Q: What surface of the target does the binder cover?

A: A mostly helical patch on human pterin-4-alpha-carbinolamine dehydratase, where hydrophobic side chains lie among polar and acidic ones. All structures and outcomes here come from prediction, not measurement.

Q: The target is: AGKAHRLSAEERDQLLPNLRAVGWNELEGRDAIFKQFHFKDFNRAFGFMTRVALQAEKLDHHPEWFNVYNKVHITLSTHECAGLSERDINLASFIEQVAVSMT

The starting nanobody is: EVQLLESGGGLVQPGGSLRLSCAASGFTIRLFAMSWVRQAPGKGPEWVSGILAFGGTTYYADSVKGRFTISRDNSKNTLYLQMNSLRAEDTAVYYCARPLFIASGSGGTELYRGQGTLVTVSS

Structure prediction before any mutation:
């Protein structure tokens, strides 16, 4: 854990295309990224959320999310800097790793 | 254009040390998770070590833990692997990689990888 720094324009130019390639999109009107996940059933969606929650707690950085049956909607942003930080990037990377393992 | 160029490999006796370097260009190394992967003759790739974006947490395969140290110098845009107490089993071509995702124990999701540098540990 270190200080959360809001990503600069240069950092975003390098990072955001990679996130878009796997389905993360920026929100309009808010410095945040968002992705919707779909699973076979509720058990898979809940298992996904449980694994993500354990890591989020270890990182002390948590998603804004909700679940409807087999769908999970995740928004990432860092309250400390009112926008995207390294914490969002690292958590997004872990979320993608978990999602691949659940499909 | 993203490029990764490994160097520092060579012939070394068991128990010896080497430091591998990976010069990165076309991207800022601090912003991405980075890893070292090795491939021994006749075997598949084996993940060795990784470091999170922004100078974050490091982690290691059990086979190298305590002997190898991953690090980077953001001012030189360079990734390093310090290898100590080398064994014959460490003989391999070592690759610097920028994975799409950081995954301990996985060599699977590499976006970019260099040409490699050969390390031979032999008496």
């Amino acid at each position: 854990a270190g200080k959360a720094h809001r990503l600069s324009a240069e950092e975003r130019d390098q990072l955001l295309p990679n996130l878009r390639a796997v389905g993360w999109n920026e929100l309009e009107g808010r410095d945040a990224i968002f992705k919707q996940f779909h699973f076979k059933d509720f058990n898979r969606a809940f298992g996904f959320m449980t694994r993500v929650a354990l890591q989020a707690e270890k990182l002390d950085h948590h998603p804004e999310w909700f679940n409807v049956y087999n769908k999970v909607h995740i928004t990432l942003s860092t309250h400390e800097c009112a926008g995207l930080s390294e914490r969002d990037i690292n958590l997004a990377s872990f979320i993608e790793q978990v999602a691949v393992s659940m499909t | 254009e993203v490029q990764l160029l490994e160097s520092g490999g060579g012939l070394v006796q068991p128990g010896g040390s080497l430091r591998l370097s990976c010069a990165a260009s076309g991207f800022t190394i601090r912003l991405f998770a980075m890893s070292w992967v090795r491939q021994a003759p006749g075997k598949g790739p084996e993940w060795v070590s990784g470091i999170l974006a922004f100078g974050g947490t490091t982690y290691y395969a059990d086979s190298v833990k305590g002997r190898f140290t991953i690090s980077r110098d953001n001012s030189k845009n360079t990734l390093y692997l310090q290898m100590n107490s080398l064994r014959a089993e460490d003989t391999a071509v070592y690759y610097c990689a920028r994975p799409l995702f950081i995954a301990s124990g996985s060599g699977g999701t590499e976006l970019y990888r260099g040409q490699g540098t050969l390390v031979t540990v032999s008496s």

With sequential numbering rather than an antibody scheme, what touches what?

A: In the binder's CDR1 loop, T28 hydrogen-bonds to target Q14, R30 forms a salt bridge with target E11, and L31 and F32 cover target Q14 and L15. F54 in CDR2 meets target L7, L15 and E86, while CDR3 reaches target V22, E96 and Q97. This design is the reference until a candidate beats it.

Q: In CDR3, F101 rests against target E96, and I102 grazes target S93 and Q97. True or false: F101Y/I102V would favor binding.

A: True, as predicted, and this candidate becomes the reference. Y101 lies against target S93, while V102 has no lasting contact. A hydroxyl may suit these polar surroundings, but this comparison cannot separate the two substitutions.

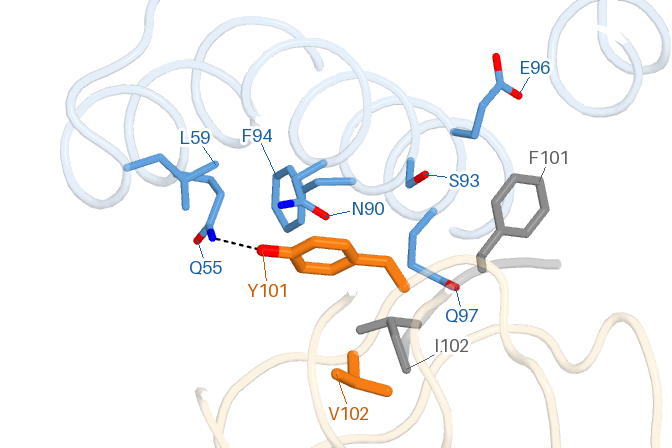
F101Y/I102V near target S93, E96 and Q97, with old side chains gray, new ones orange and target residues blue. Dashes in these pictures mark polar contacts in a single prediction; the discussion ignores those that don't recur across predictions.

Q: Y101F removes the hydroxyl from that ring beside target S93. How does predicted affinity change?

A: It falls, so Y101 stays. F101 touches target S93, F94 and Q97, and new hydrogen bonds appear elsewhere, but binder F54 loses target I89. Since V102 is retained, the hydroxyl itself appears useful, perhaps in how it seats the binder.

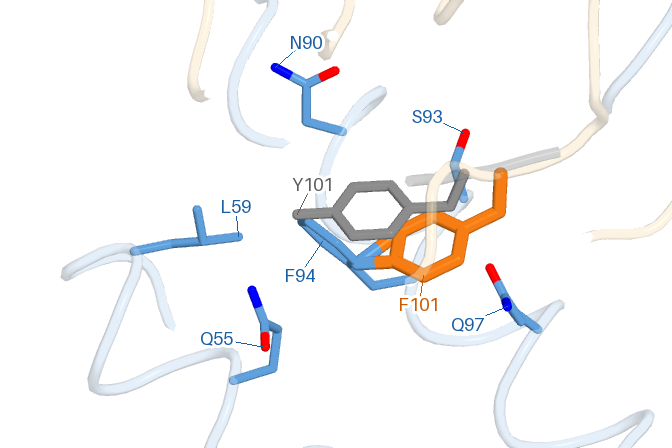
Y101F among target Q55, S93, F94 and Q97.

Q: L100 in CDR3 only brushes target S93. Is L100V an upgrade?

A: No, a large predicted downgrade, with no reliable placement on the target. That light contact does not explain the loss. Valine is shorter and branches next to the backbone, which might alter the loop's shape.

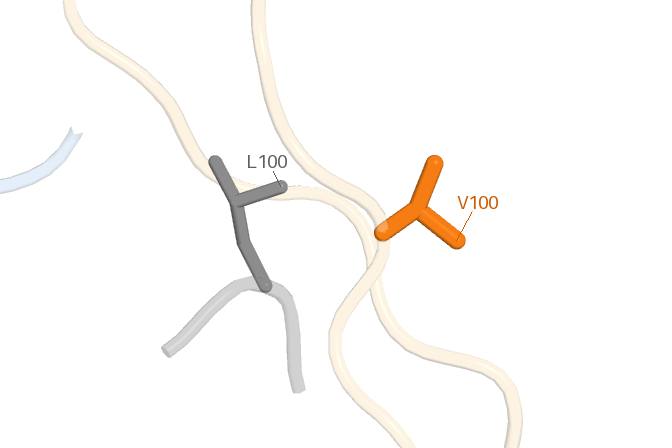
L100V, with the old binder overlaid on the new pose and no target residue close enough to draw.

Q: In CDR2, A53 grazes target N90, and F54 nestles against target L7, L15, E86 and I89. Will the target be bound less tightly after A53T/F54M?

A: Yes, far less tightly in the prediction, and the binding arrangement becomes uncertain. Losing a flat ring from a largely hydrophobic patch could be responsible, as could adding a branched neighbor.

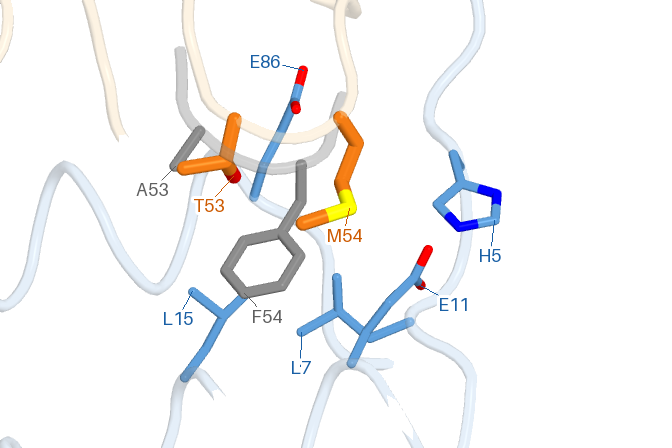
A53T/F54M near target L7, L15 and E86, with the old binder overlaid on the new pose.

Q: True or false: A53H, enlarging the alanine beside target N90, would favor binding.

A: False; predicted binding is about the same, and the reference stands. H53 touches target I89 and hydrogen-bonds to target S93, while the binder shifts position. That adjustment may offset whatever the new contacts offer.

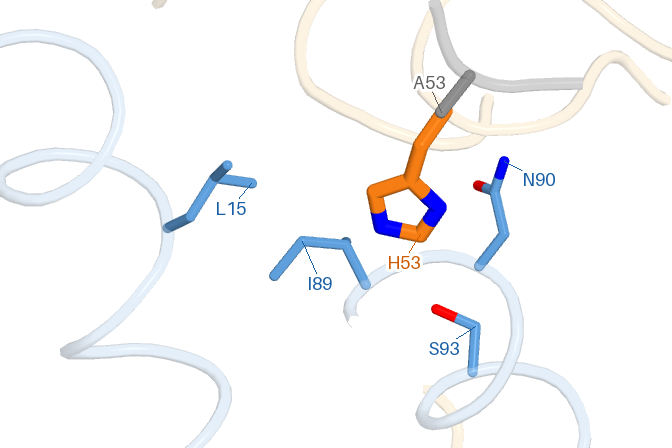
A53H beside target I89, N90 and S93.

Q: F32 in CDR1 lies against target Q14 and L15. Describe the change in predicted affinity from F32S.

A: It falls sharply, and no convincing complex emerges. Small, polar serine probably cannot replace the ring's broad cover over target L15.

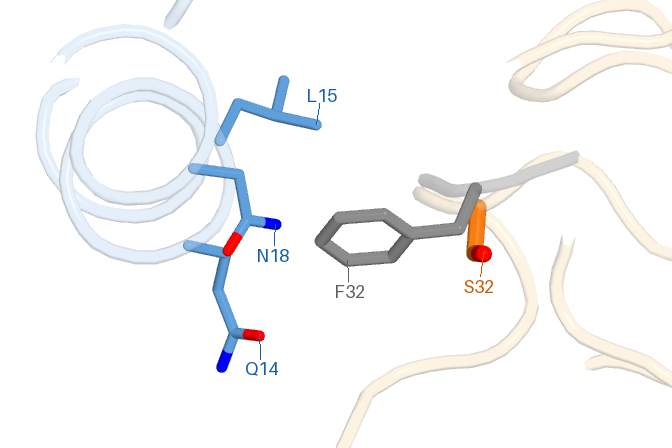
F32S beside target Q14, L15 and N18.

Q: F54L keeps a hydrophobic CDR2 residue where the ring meets target L7, L15, E86 and I89. Is it an upgrade?

A: No, a predicted downgrade. The binder shifts, placing L54 against target H5, E11 and L15. Binder L52 gains contacts, but T28 loses its hydrogen bonds to target Q14, and L31 loses target E11. The ring's shape seems to help keep CDR1 aligned too.

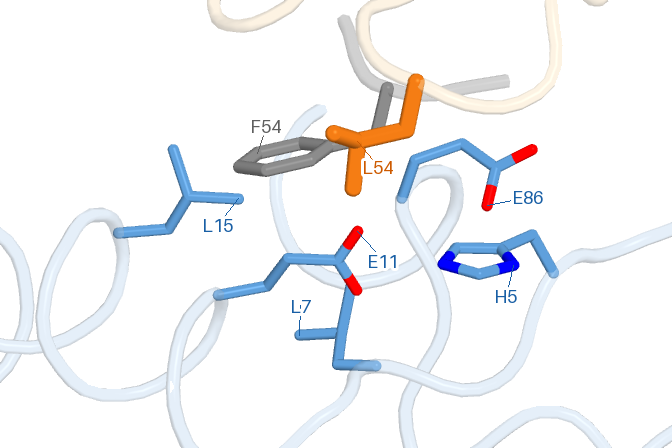
F54L near target H5, E11 and L15, with the old binder superimposed on the new pose.

Q: F32S/Y101F changes both the ring on target Q14 and L15 and the ring on target S93. Will the target be bound less tightly?

A: Yes, predicted binding is far weaker, with no dependable pose. Each substitution is unfavorable alone, and losing the F32 ring is probably enough to account for a drop this large.

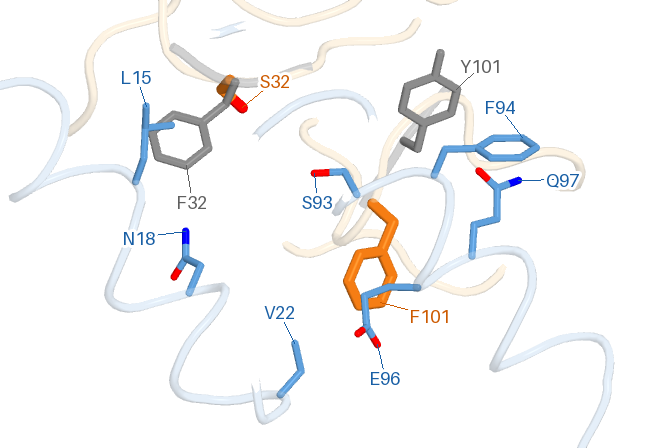
F32S/Y101F with target L15, N18, S93 and Q97.

Q: True or false: Y101D, replacing the CDR3 tyrosine against target S93, would favor binding.

A: False; it is predicted to disfavor binding strongly, leaving the binder's position unresolved. Aspartate removes the ring and brings negative charge near target F94 and E96. Either might explain why it fares worse than phenylalanine.

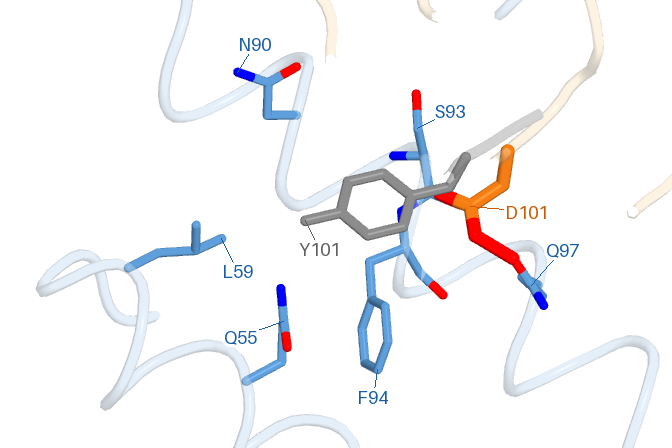
Y101D among target Q55, S93, F94 and Q97.

Q: L31 in CDR1 contacts target E11, Q14 and L15. What happens to predicted affinity with L31M?

A: It drops steeply, and there is no trustworthy pose to read contacts from. Methionine is also hydrophobic, but longer and more flexible, so leucine's compact shape probably matters.

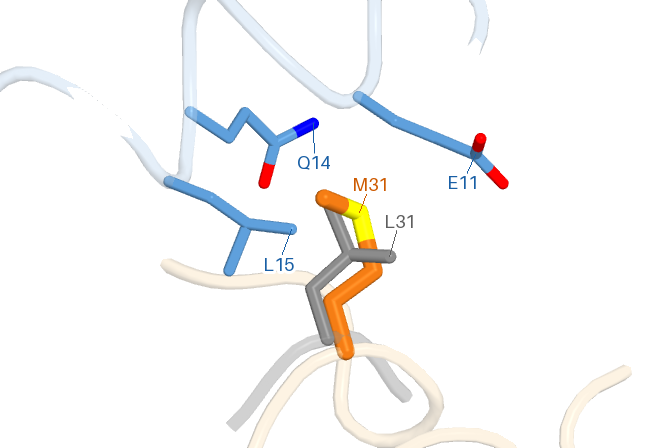
L31M beside target E11, Q14 and L15.

Q: F32Y/Y101F adds a hydroxyl to the ring on target Q14 and L15 and removes one from the ring on target S93. Is that an upgrade?

A: No, a computed downgrade. Y32 hydrogen-bonds to the backbone of target Q14 in place of the old packing, and F101 touches target V22, S93, E96 and Q97. Despite gains elsewhere, binder T28 loses its bonds to target Q14, and L31 loses target E11. Disturbing CDR1 may contribute, but Y101F is already unfavorable alone.

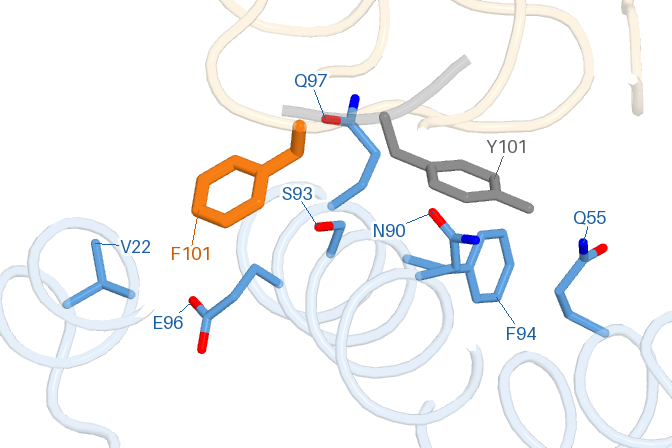
The Y101F substitution of this pair, near target V22, S93, E96 and Q97.

Q: Will the target be bound less tightly after A53I, at the CDR2 alanine that skims target N90?

A: Yes, much less tightly by prediction, with no settled placement. Histidine is tolerated here, so size alone is an unlikely cause. Isoleucine's branching next to the backbone may fit poorly, a feature shared by threonine in A53T/F54M.

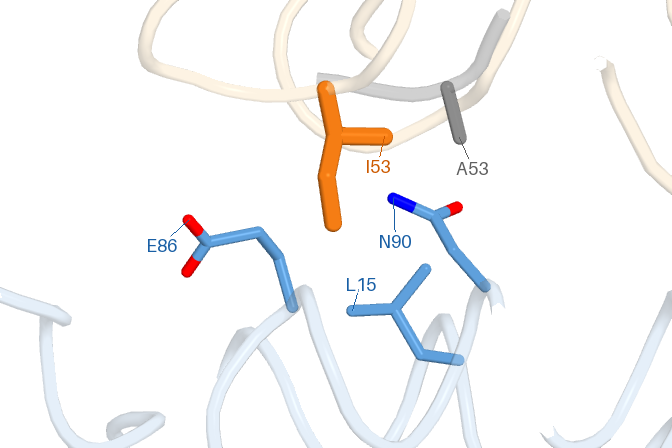
A53I near target L15, E86 and N90.

Q: Neither G55 in CDR2 nor P99 in CDR3 keeps contact with the target. True or false: G55D/P99M would favor binding.

A: True in the prediction, and both enter the reference. Neither D55 nor M99 touches the target consistently, so direct contacts do not explain the gain. Replacing glycine or proline changes backbone freedom, and either substitution might help position its loop.

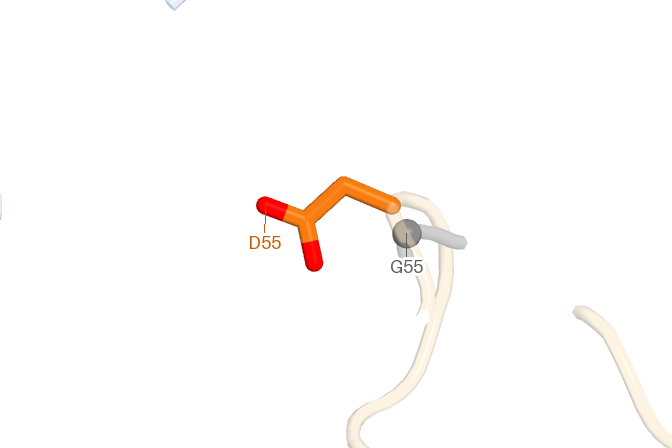
The G55D substitution, with no target residue near enough to show.

Q: In this reference's CDR3, R98 brushes target N18, and T109 makes hydrogen bonds to target Q97, one involving backbone. Describe the change in predicted affinity from R98N/T109K.

A: It falls a long way, so neither is kept. N98 has no stable contact, and K109 merely grazes target V22. Despite some new contacts, binder F54 loses target I89, L100 loses target Q97, and Y101 loses a hydrogen bond it makes to target Q55 in the reference. The pair seems to disrupt a polar network, though each substitution's share is unknown.

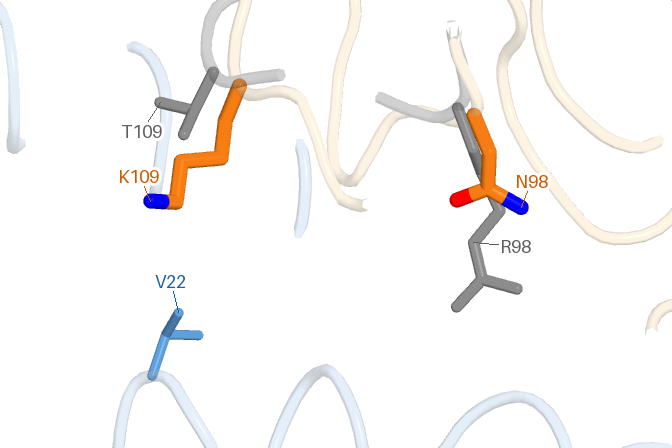
R98N/T109K near target V22, with the old binder overlaid on the new pose.

Q: A103 in CDR3 has no persistent target contact in the reference. Is A103G an upgrade?

A: Yes, a predicted upgrade, and it joins the reference. G103 also lacks a regular contact, but binder Y101 now reaches target Q97. Glycine's flexibility may let the loop settle more closely.

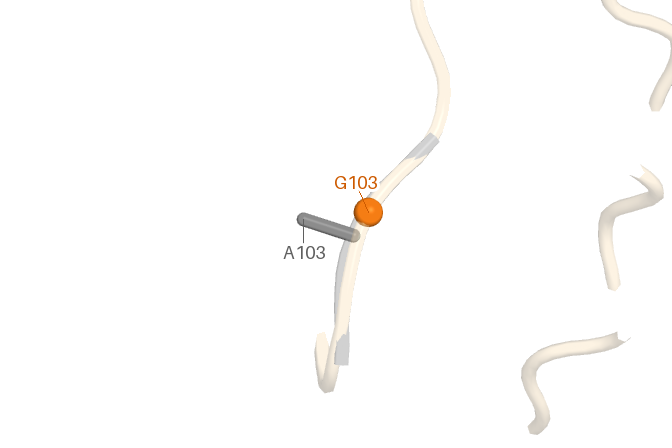
A103G, with no target residue within drawing range.

Q: L31 in CDR1 now rests on target E11 and Q14. Will the target be bound less tightly after L31T?

A: Yes, modelled binding is far weaker, and the pose is uncertain. Shorter, more polar threonine probably cannot cover the carbon portions of those side chains. Together with L31M, this suggests a need for leucine's particular shape.

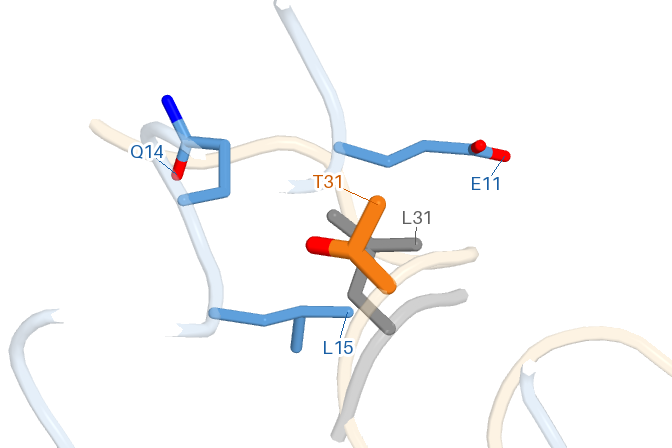
L31T beside target E11, Q14 and L15.

Q: F32 in CDR1 covers target Q14 and L15, while L52 in CDR2 lightly touches target N90. True or false: F32T/L52Y would favor binding.

A: False; it is expected to disfavor binding greatly, and no credible arrangement appears. Losing the F32 ring is a plausible cause, given F32S, but the effect of L52Y is not isolated.

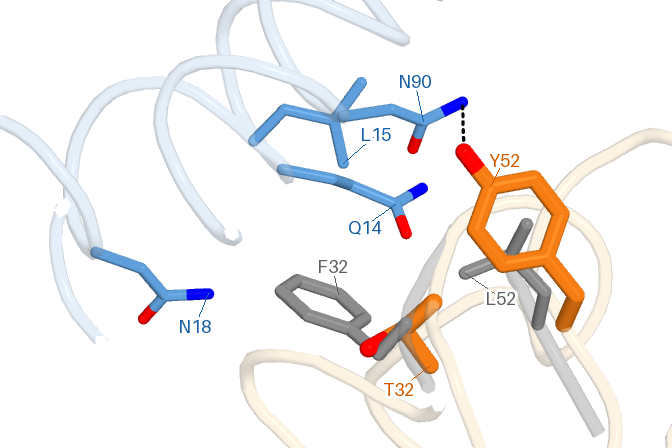
F32T/L52Y with target Q14, L15, N18 and N90.

Q: Which design comes out best overall?

A: The one carrying G55D/P99M/F101Y/I102V/A103G, which has a confidently modelled interface and is predicted to be far better than the start. Its sequence is: EVQLLESGGGLVQPGGSLRLSCAASGFTIRLFAMSWVRQAPGKGPEWVSGILAFDGTTYYADSVKGRFTISRDNSKNTLYLQMNSLRAEDTAVYYCARMLYVGSGSGGTELYRGQGTLVTVSS

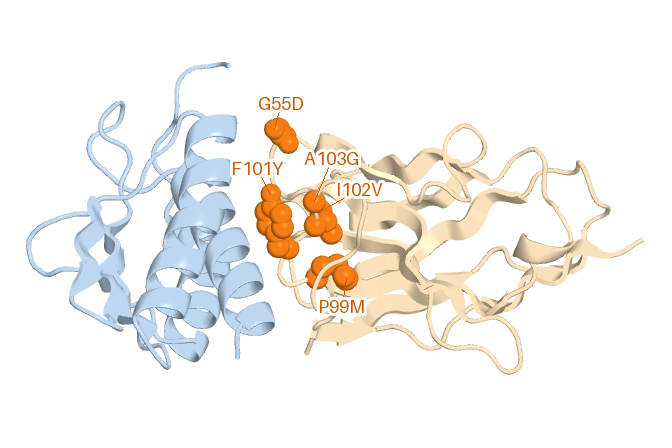
The final complex, with the target pale blue, the binder pale orange and side chains that differ from the start as orange spheres.

Q: What does this target want from a binder?

A: The predictions favor closely fitted hydrophobic side chains bordered by polar contacts. In CDR1, that means leucine at 31 and phenylalanine at 32 over target E11, Q14 and L15. Beside them, T28 bonds to target Q14 and R30 pairs with target E11, though neither is varied. In CDR2, they favor phenylalanine at 54 against target L7, E86 and I89.

In CDR3, they favor leucine at 100 against target E96 and Q97, and tyrosine at 101, bonding to target Q55 while covering target S93, F94 and Q97. Binder R98 and T109 add hydrogen bonds to target N18 and Q97, respectively. G103 and the D55/M99 pair appear to help indirectly.

The predictions argue against removing the rings at binder positions 32, 54 and 101, reshaping the leucines at 31 and 100, placing isoleucine at 53, or combining N98 with K109. Even chemically similar replacements can be costly on this surface.